Client: The target is an aminoglycoside phosphotransferase domain-containing protein from Actinosynnema sp. ALI-1.44, possibly a single domain: MVHNDFSPHNLLVDTSGTLTGILDFGDVVRTAVVFDLAIALSNLLRADAEDLWAAPLAWLRGYVRVRPVPDEELALLPLLCTARLVQRALIASWRAQRDPARAAYVLSHASRDWATAHAARTGLDTTADRILEVRR

My starting minibinder has 82 residues: SLEELVKFFFSTIGMDSEKNPELFEKAKIFFELLMGIKNYERLIEEFLRNLFKQFGAYIDDPDFEEKVKEFMKKFKKEMGIN

The predicted pose of the binder on its target:
């Protein structure tokens, strides 16, 4: 069965009303392993690095020695990291419009995420091949 | 189409897409990236759940949860999934 009981829809729908505070922080949140990895790797991506992927791949190499990840999921990570960074930039840009007093501060962070996302997006195909090398 | 989906997304979060062209383009890129992983429904749903949770923290609309459900239905239709 491809779909089990833990769907993001169930968490959003069931918890957005009465229990949002508890489910945001107190309940066990089930997430796909690859989603958690994409978040962790996206935090290590820096547009000002000489090699955008050196630090993230070094971290990931250590991770897969302890917890193996299927090849097809590893190959998704560059795209997922790019999507995560675009998501952060999108949310920050939206928030800046709703809080003009802090817009310059919020937009400087969004601009950094966008620059990093652009760099990651440009090299997606090349990075996908490179990321599979971590499992050797 | 992707542009119709992004316009519906803006309607869901209460924002005018024509007054926000830069934000519209960022949203297009986000949904294009998600379409690249359409064979991984749970992962797409996790990204979208996370996205709407963050927007929901700032939206005071009693119908927001229902609007998100309608968006998800349209998104799945555009992706060709149930």
């Amino acid at each position: 069965m491809v779909h089990n009981d833990f769907s993001p829809h169930n968490l959003l729908v069931d918890t957005s009303g009465t229990l949002t505070g508890i489910l945001d922080f107190g309940d066990v949140v089930r997430t796909a392993v690859v989603f958690d990895l994409a978040i962790a790797l996206s935090n290590l991506l820096r547009a000002d690095a000489e090699d955008l992927w050196a630090a993230p791949l070094a971290w990931l190499r250590g991770y897969v020695r302890v917890r193996p990840v299927p090849d097809e999921e590893l190959a998704l990570l560059p795209l997922l990291c790019t999507a995560r960074l675009v998501q952060r930039a999108l949310i920050a840009s939206w928030r800046a419009q709703r809080d003009p007093a802090r817009a310059a501060y919020v937009l400087s962070h969004a601009s950094r995420d966008w620059a990093t996302a652009h760099a990651a997006r440009t090299g997606l195909d090349t990075t996908a091949d490179r990321i599979l090398e971590v499992r050797r | 189409s992707l542009e119709e989906l992004v316009k519906f997304f803006f309607s869901t979060i209460g924002m005018d897409s024509e007054k926000n062209p830069e934000l519209f383009e960022k949203a297009k890129i986000f949904f294009e990236l998600l379409m690249g992983i359409k064979n991984y429904e749970r992962l797409i749903e996790e990204f979208l759940r996370n996205l709407f949770k963050q927007f929901g923290a700032y939206i005071d609309d009693p119908d927001f949860e229902e609007k998100v459900k309608e968006f998800m239905k349209k998104f799945k239709k555009e992706m060709g999934i149930n």

Where does it sit?

Consultant: It lies across a helical face of the target. Binder helix 2 runs along V86, L90 and R121, helix 3 spans F35 to W94, and the loop between them covers L76, L79 and L80. All structures and binding effects here are a model's estimates, not measurements.

Client: Does L51→A + F55→M make a better binder than the starting design?

Consultant: Yes, it is predicted to be better, and it becomes the parent. In helix 3, A51 meets the target's Q87 instead of I91, while M55 keeps phenylalanine's contacts with I91 and W94. Smaller or more flexible side chains may help the helix settle, but neither substitution can be credited alone.

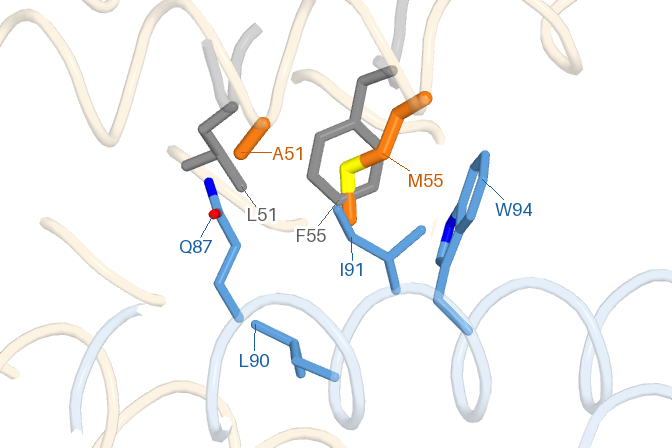
L51→A + F55→M near target Q87, I91 and W94, with old side chains gray, new ones orange and target residues blue. Dashes in these pictures mark polar contacts in a single prediction; the discussion ignores those that don't recur across predictions.

Client: Does L23→F + I37→L bind more tightly than the parent?

Consultant: No, just as tightly in the prediction, so the parent stays. F23 in helix 2 still meets the target's L90, S93 and W94, and L37 in the loop still covers L79 and L80. Both remain hydrophobic and find no new partners.

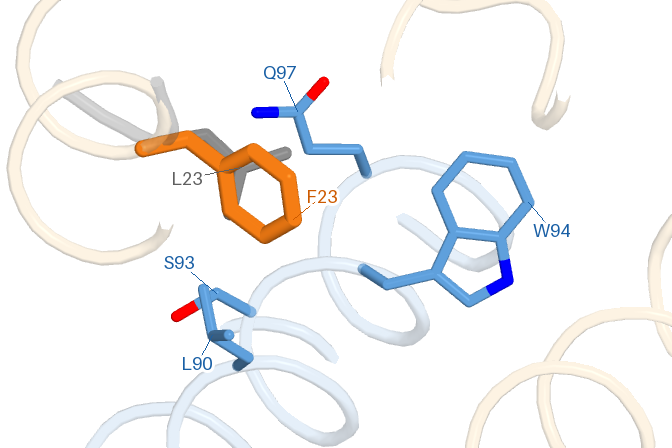
L23→F beside target L90, S93 and W94.

Client: Does F47→I + Q54→V give the target a stronger partner?

Consultant: No, a predicted equivalent. In helix 3, I47 gives up the ring's contacts with target L80, A83 and R84, but keeps F35 and a backbone hydrogen bond to Q87. V54 touches I91 as glutamine does. The ring appears dispensable despite its reach.

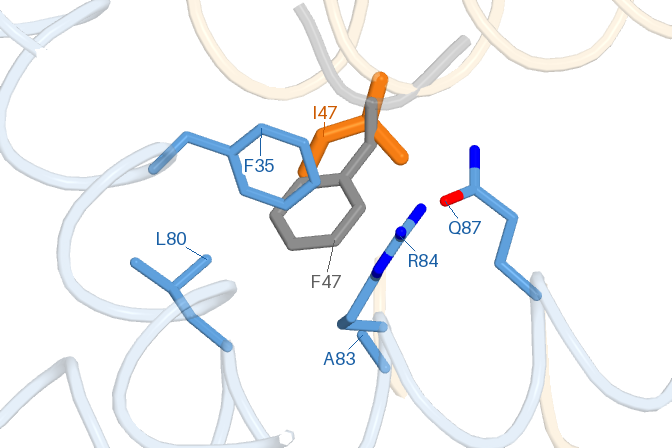
F47→I near target F35, L80 and Q87.

Client: What is the binding outcome of I37→L + F47→Y?

Consultant: No meaningful shift is predicted. L37 preserves the loop's contacts, and Y47 keeps phenylalanine's while adding a hydrogen bond to the backbone of target L80. That bond may only repay the cost of taking the hydroxyl out of water.

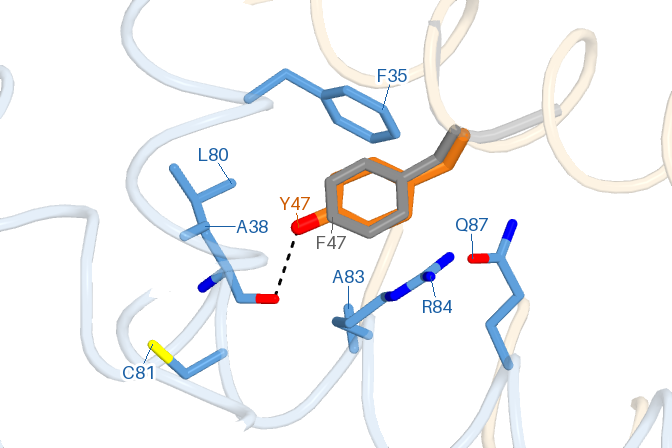
F47→Y among target F35, L80 and R84.

Client: Does A51→F + Q54→H gain or lose affinity?

Consultant: It loses a great deal of predicted affinity. F51 touches both Q87 and I91 on the target, but H54 only grazes I91. The hydrogen bonds from binder F47 to target Q87 and binder N50 to target R84 disappear. Two new rings may crowd helix 3, though either could be responsible.

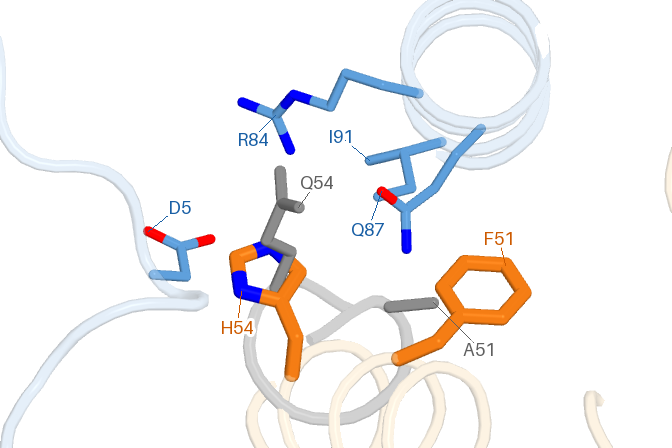
A51→F + Q54→H near target R84, Q87 and I91.

Client: Is the N20→V + E46→Q variant a better binder?

Consultant: No, it is predicted to be on par. V20, in a loop, rests against the target's Q97, which asparagine scarcely reaches. Q46 in helix 3 keeps its contact with target F35, so the negative charge there seems unnecessary.

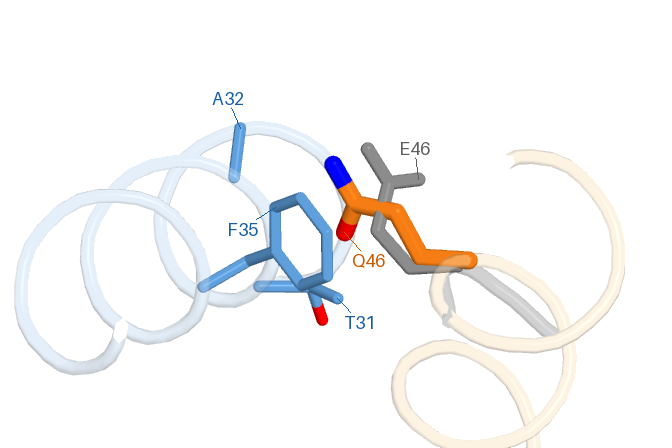
E46→Q beside target T31 and F35.

Client: Would R42→T + F47→V bind more tightly?

Consultant: No, the modelled binding is just as tight. In helix 3, T42 loses arginine's salt bridge to target D27 and hardly reaches T31. V47 retains only F35 and the backbone bond to Q87. The contacts don't explain why these losses are tolerated.

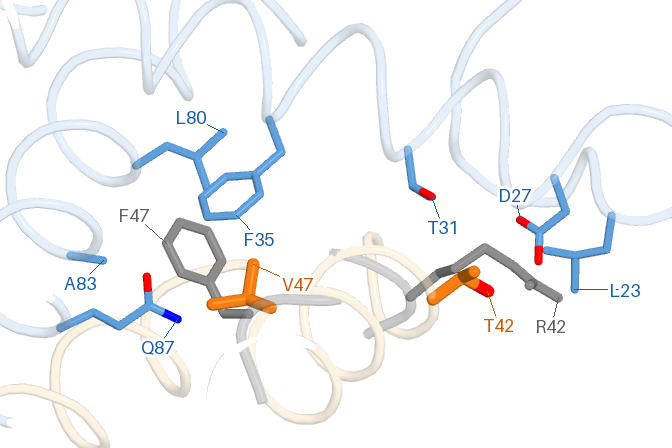
R42→T + F47→V near target D27, T31 and F35.

Client: Is F9→W + N50→S a stronger partner for the target?

Consultant: No, an equivalent one by prediction. The larger W9 in helix 1 reaches target L90, while the shorter S50 loses asparagine's hydrogen bonds to R84 and Q87 and most contact with F35. The effects may cancel, or both may be small.

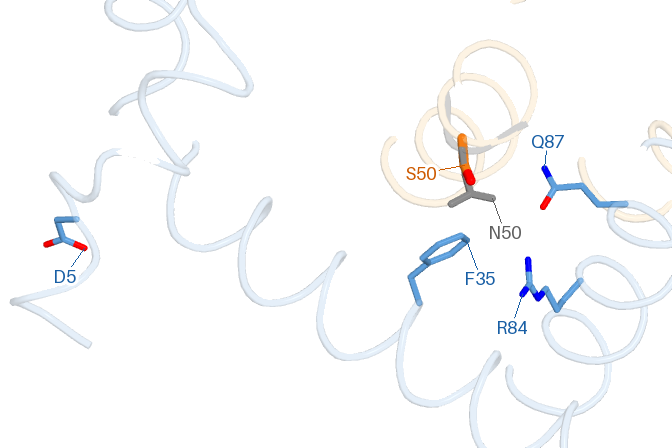
N50→S near target F35, R84 and Q87.

Client: How does M15→D + F30→G affect binding?

Consultant: The prediction shows no real shift. D15, in a loop, nearly loses methionine's contact with target W94, and G30 in helix 2 gives up the ring's packing against V86, Q87 and L90. Binder F9 and K26 pick up L90, which may partly compensate.

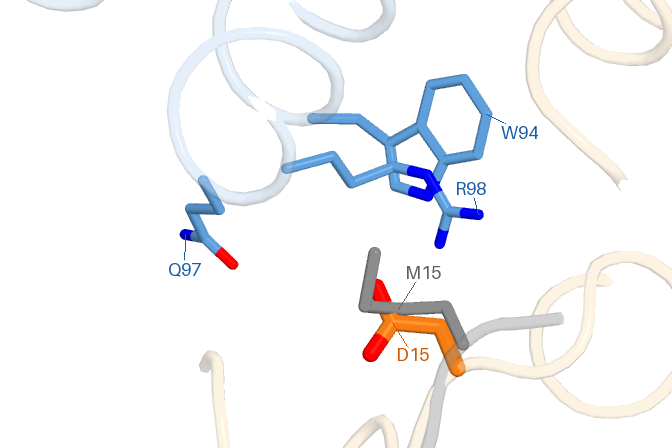
M15→D near target W94, Q97 and R98.

Client: Does L33→M + F47→L lose or gain affinity?

Consultant: It loses predicted affinity. In helix 2, M33 trades the target's L79 for R121, and binder E32 loses its salt bridge to that arginine. L47 sheds the same contacts as the tolerated isoleucine and valine, so I suspect M33, although it is not isolated.

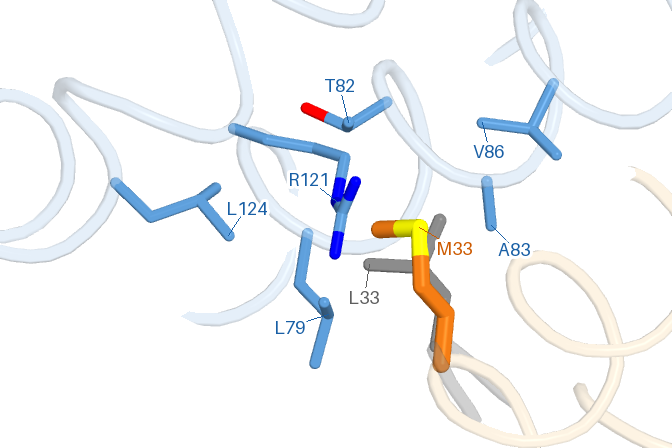
L33→M among target L79, V86 and R121.

Client: Does F47→Y + A51→L make a better binder?

Consultant: No, the two are modelled as on par. Y47 again bonds to the backbone of target L80, and L51 touches I91 as well as Q87. Since leucine returns without evident cost, M55 may matter more than A51 in the earlier gain, though Y47 complicates the comparison.

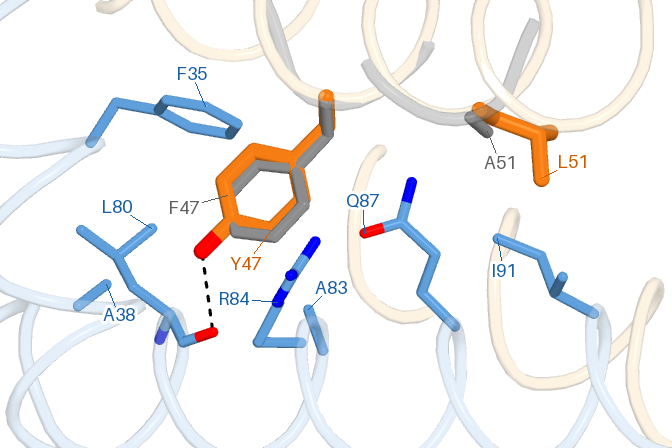
F47→Y + A51→L near target L80, Q87 and I91.

Client: Does L23→V + I29→D bind more tightly?

Consultant: No, less tightly, according to the prediction. V23 keeps target S93 but loses L90 and W94. D29, also in helix 2, forms a salt bridge with R121, yet lies against V86 and W114. Placing a charge on that hydrophobic surface may cost more than the bridge returns, and the shorter valine may contribute.

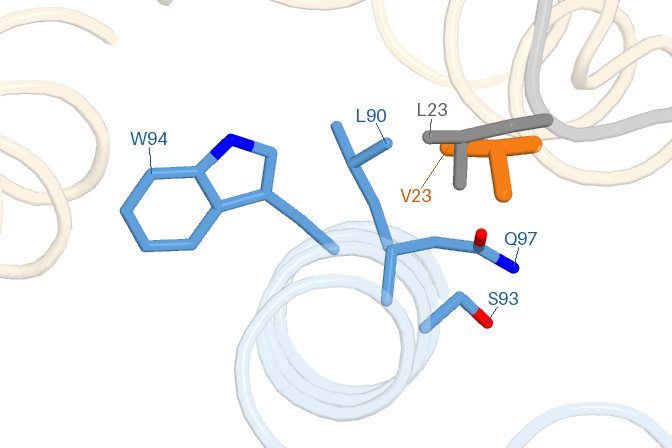
L23→V near target L90, S93 and W94.

Client: Does L23→I + I29→M offer the target a stronger partner?

Consultant: Yes, a stronger one in the prediction, and this is the new parent. M29 keeps target V86 and R121 and adds W114, which binder E25 now touches too. I23 keeps S93 and exchanges L90 and W94 for Q97. A long, uncharged chain plausibly suits position 29, but the substitutions share the credit.

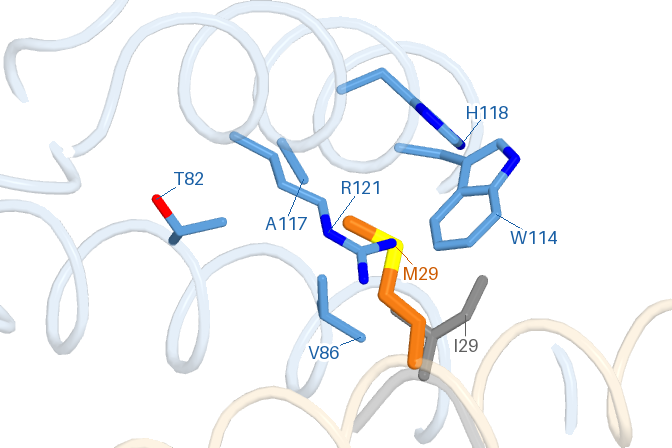
I29→M among target V86, W114 and R121.

Client: What does F47→S + Y58→E do to binding?

Consultant: No meaningful change is expected, so the parent stays. S47 only brushes target F35 and Q87. Late in helix 3, E58 keeps tyrosine's contacts with W94, R95 and R98, with a salt bridge replacing the hydrogen bond to R95. That pairing may offset the lost rings.

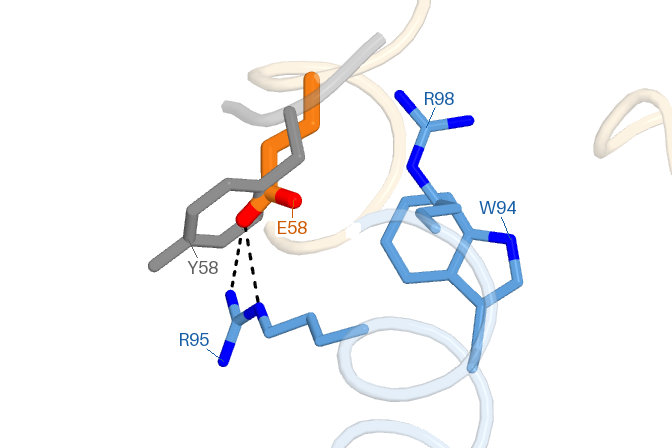
Y58→E beside target W94, R95 and R98.

Client: Does Y40→K + Y58→D gain or lose affinity?

Consultant: Neither, as computed. K40, in the loop, keeps target E72 and L76 and adds a salt bridge to E72. D58 forms one with R95 but packs only against W94. Water competes for charged groups, which may explain why the bridges bring no net gain.

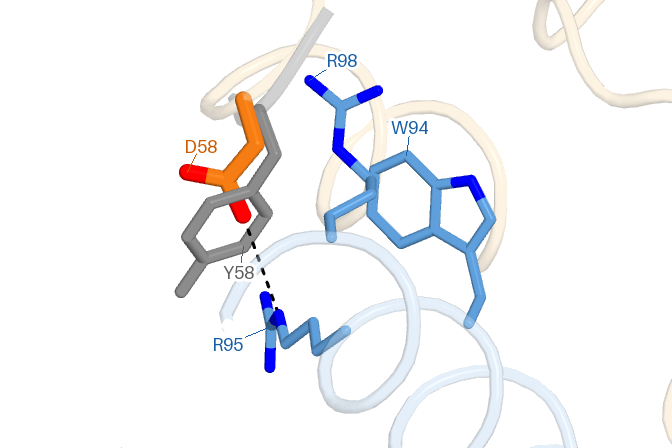
Y58→D beside target W94, R95 and R98.

Client: Is L33→M + I37→V a better binder than the parent?

Consultant: No, it is predicted to be far poorer. M33 keeps target L79 and T82 but loses A83 and V86, while the shorter V37 keeps L79 but loses L80. Both retreat from the same hydrophobic patch. With M33 in another weakened variant, leucine's branched shape looks important, though V37 may add to the damage.

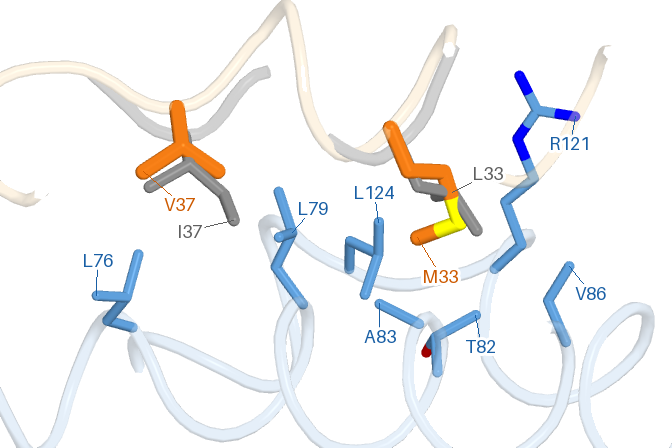
L33→M + I37→V near target L79, A83 and V86.

Client: Does A27→G + R42→T bind more tightly?

Consultant: No, it is expected to bind just as tightly. G27 in helix 2 nearly loses alanine's contact with target L90, which binder F10 picks up. T42 exchanges arginine's salt bridge to target D24 and contact with D27 for a hydrogen bond to T31. The arginine again seems optional.

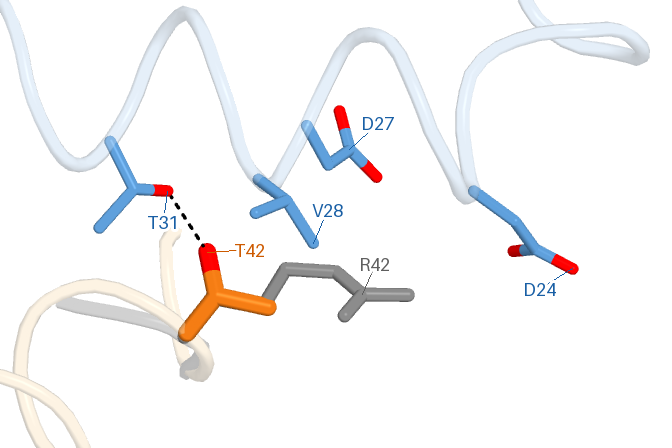
R42→T near target D24, D27 and T31.

Client: Which design is best overall?

Consultant: The one carrying L23→I + I29→M + L51→A + F55→M. It is predicted to bind far better than the start, with a confidently modelled interface: SLEELVKFFFSTIGMDSEKNPEIFEKAKMFFELLMGIKNYERLIEEFLRNAFKQMGAYIDDPDFEEKVKEFMKKFKKEMGIN

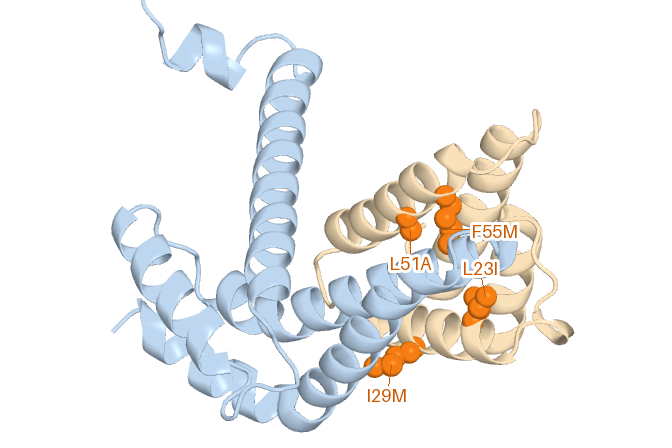
The final complex, with the target pale blue, the binder pale orange and side chains differing from the start as orange spheres.

Client: What does this target want from a binder?

Consultant: The predictions favor well-fitted hydrophobic side chains. Binder L33, with isoleucine or leucine at 37, covers the target's L79, L80, A83 and V86. Methionine at 29 spans V86, W114 and R121, and methionine at 55 lies against I91 and W94. Their companions are isoleucine at 23 and alanine at 51, where leucine also appears acceptable.

Binder position 47 touches much of the target but tolerates side chains from serine to tyrosine. Positions 40, 42 and 58 accept polar or charged replacements, yet no variant with a newly introduced salt bridge improves predicted binding.

The predictions argue against methionine at 33, especially with valine at 37, against aspartate at 29 with valine at 23, and against phenylalanine at 51 with histidine at 54. Because the substitutions come in pairs, these warnings are firmest for the combinations.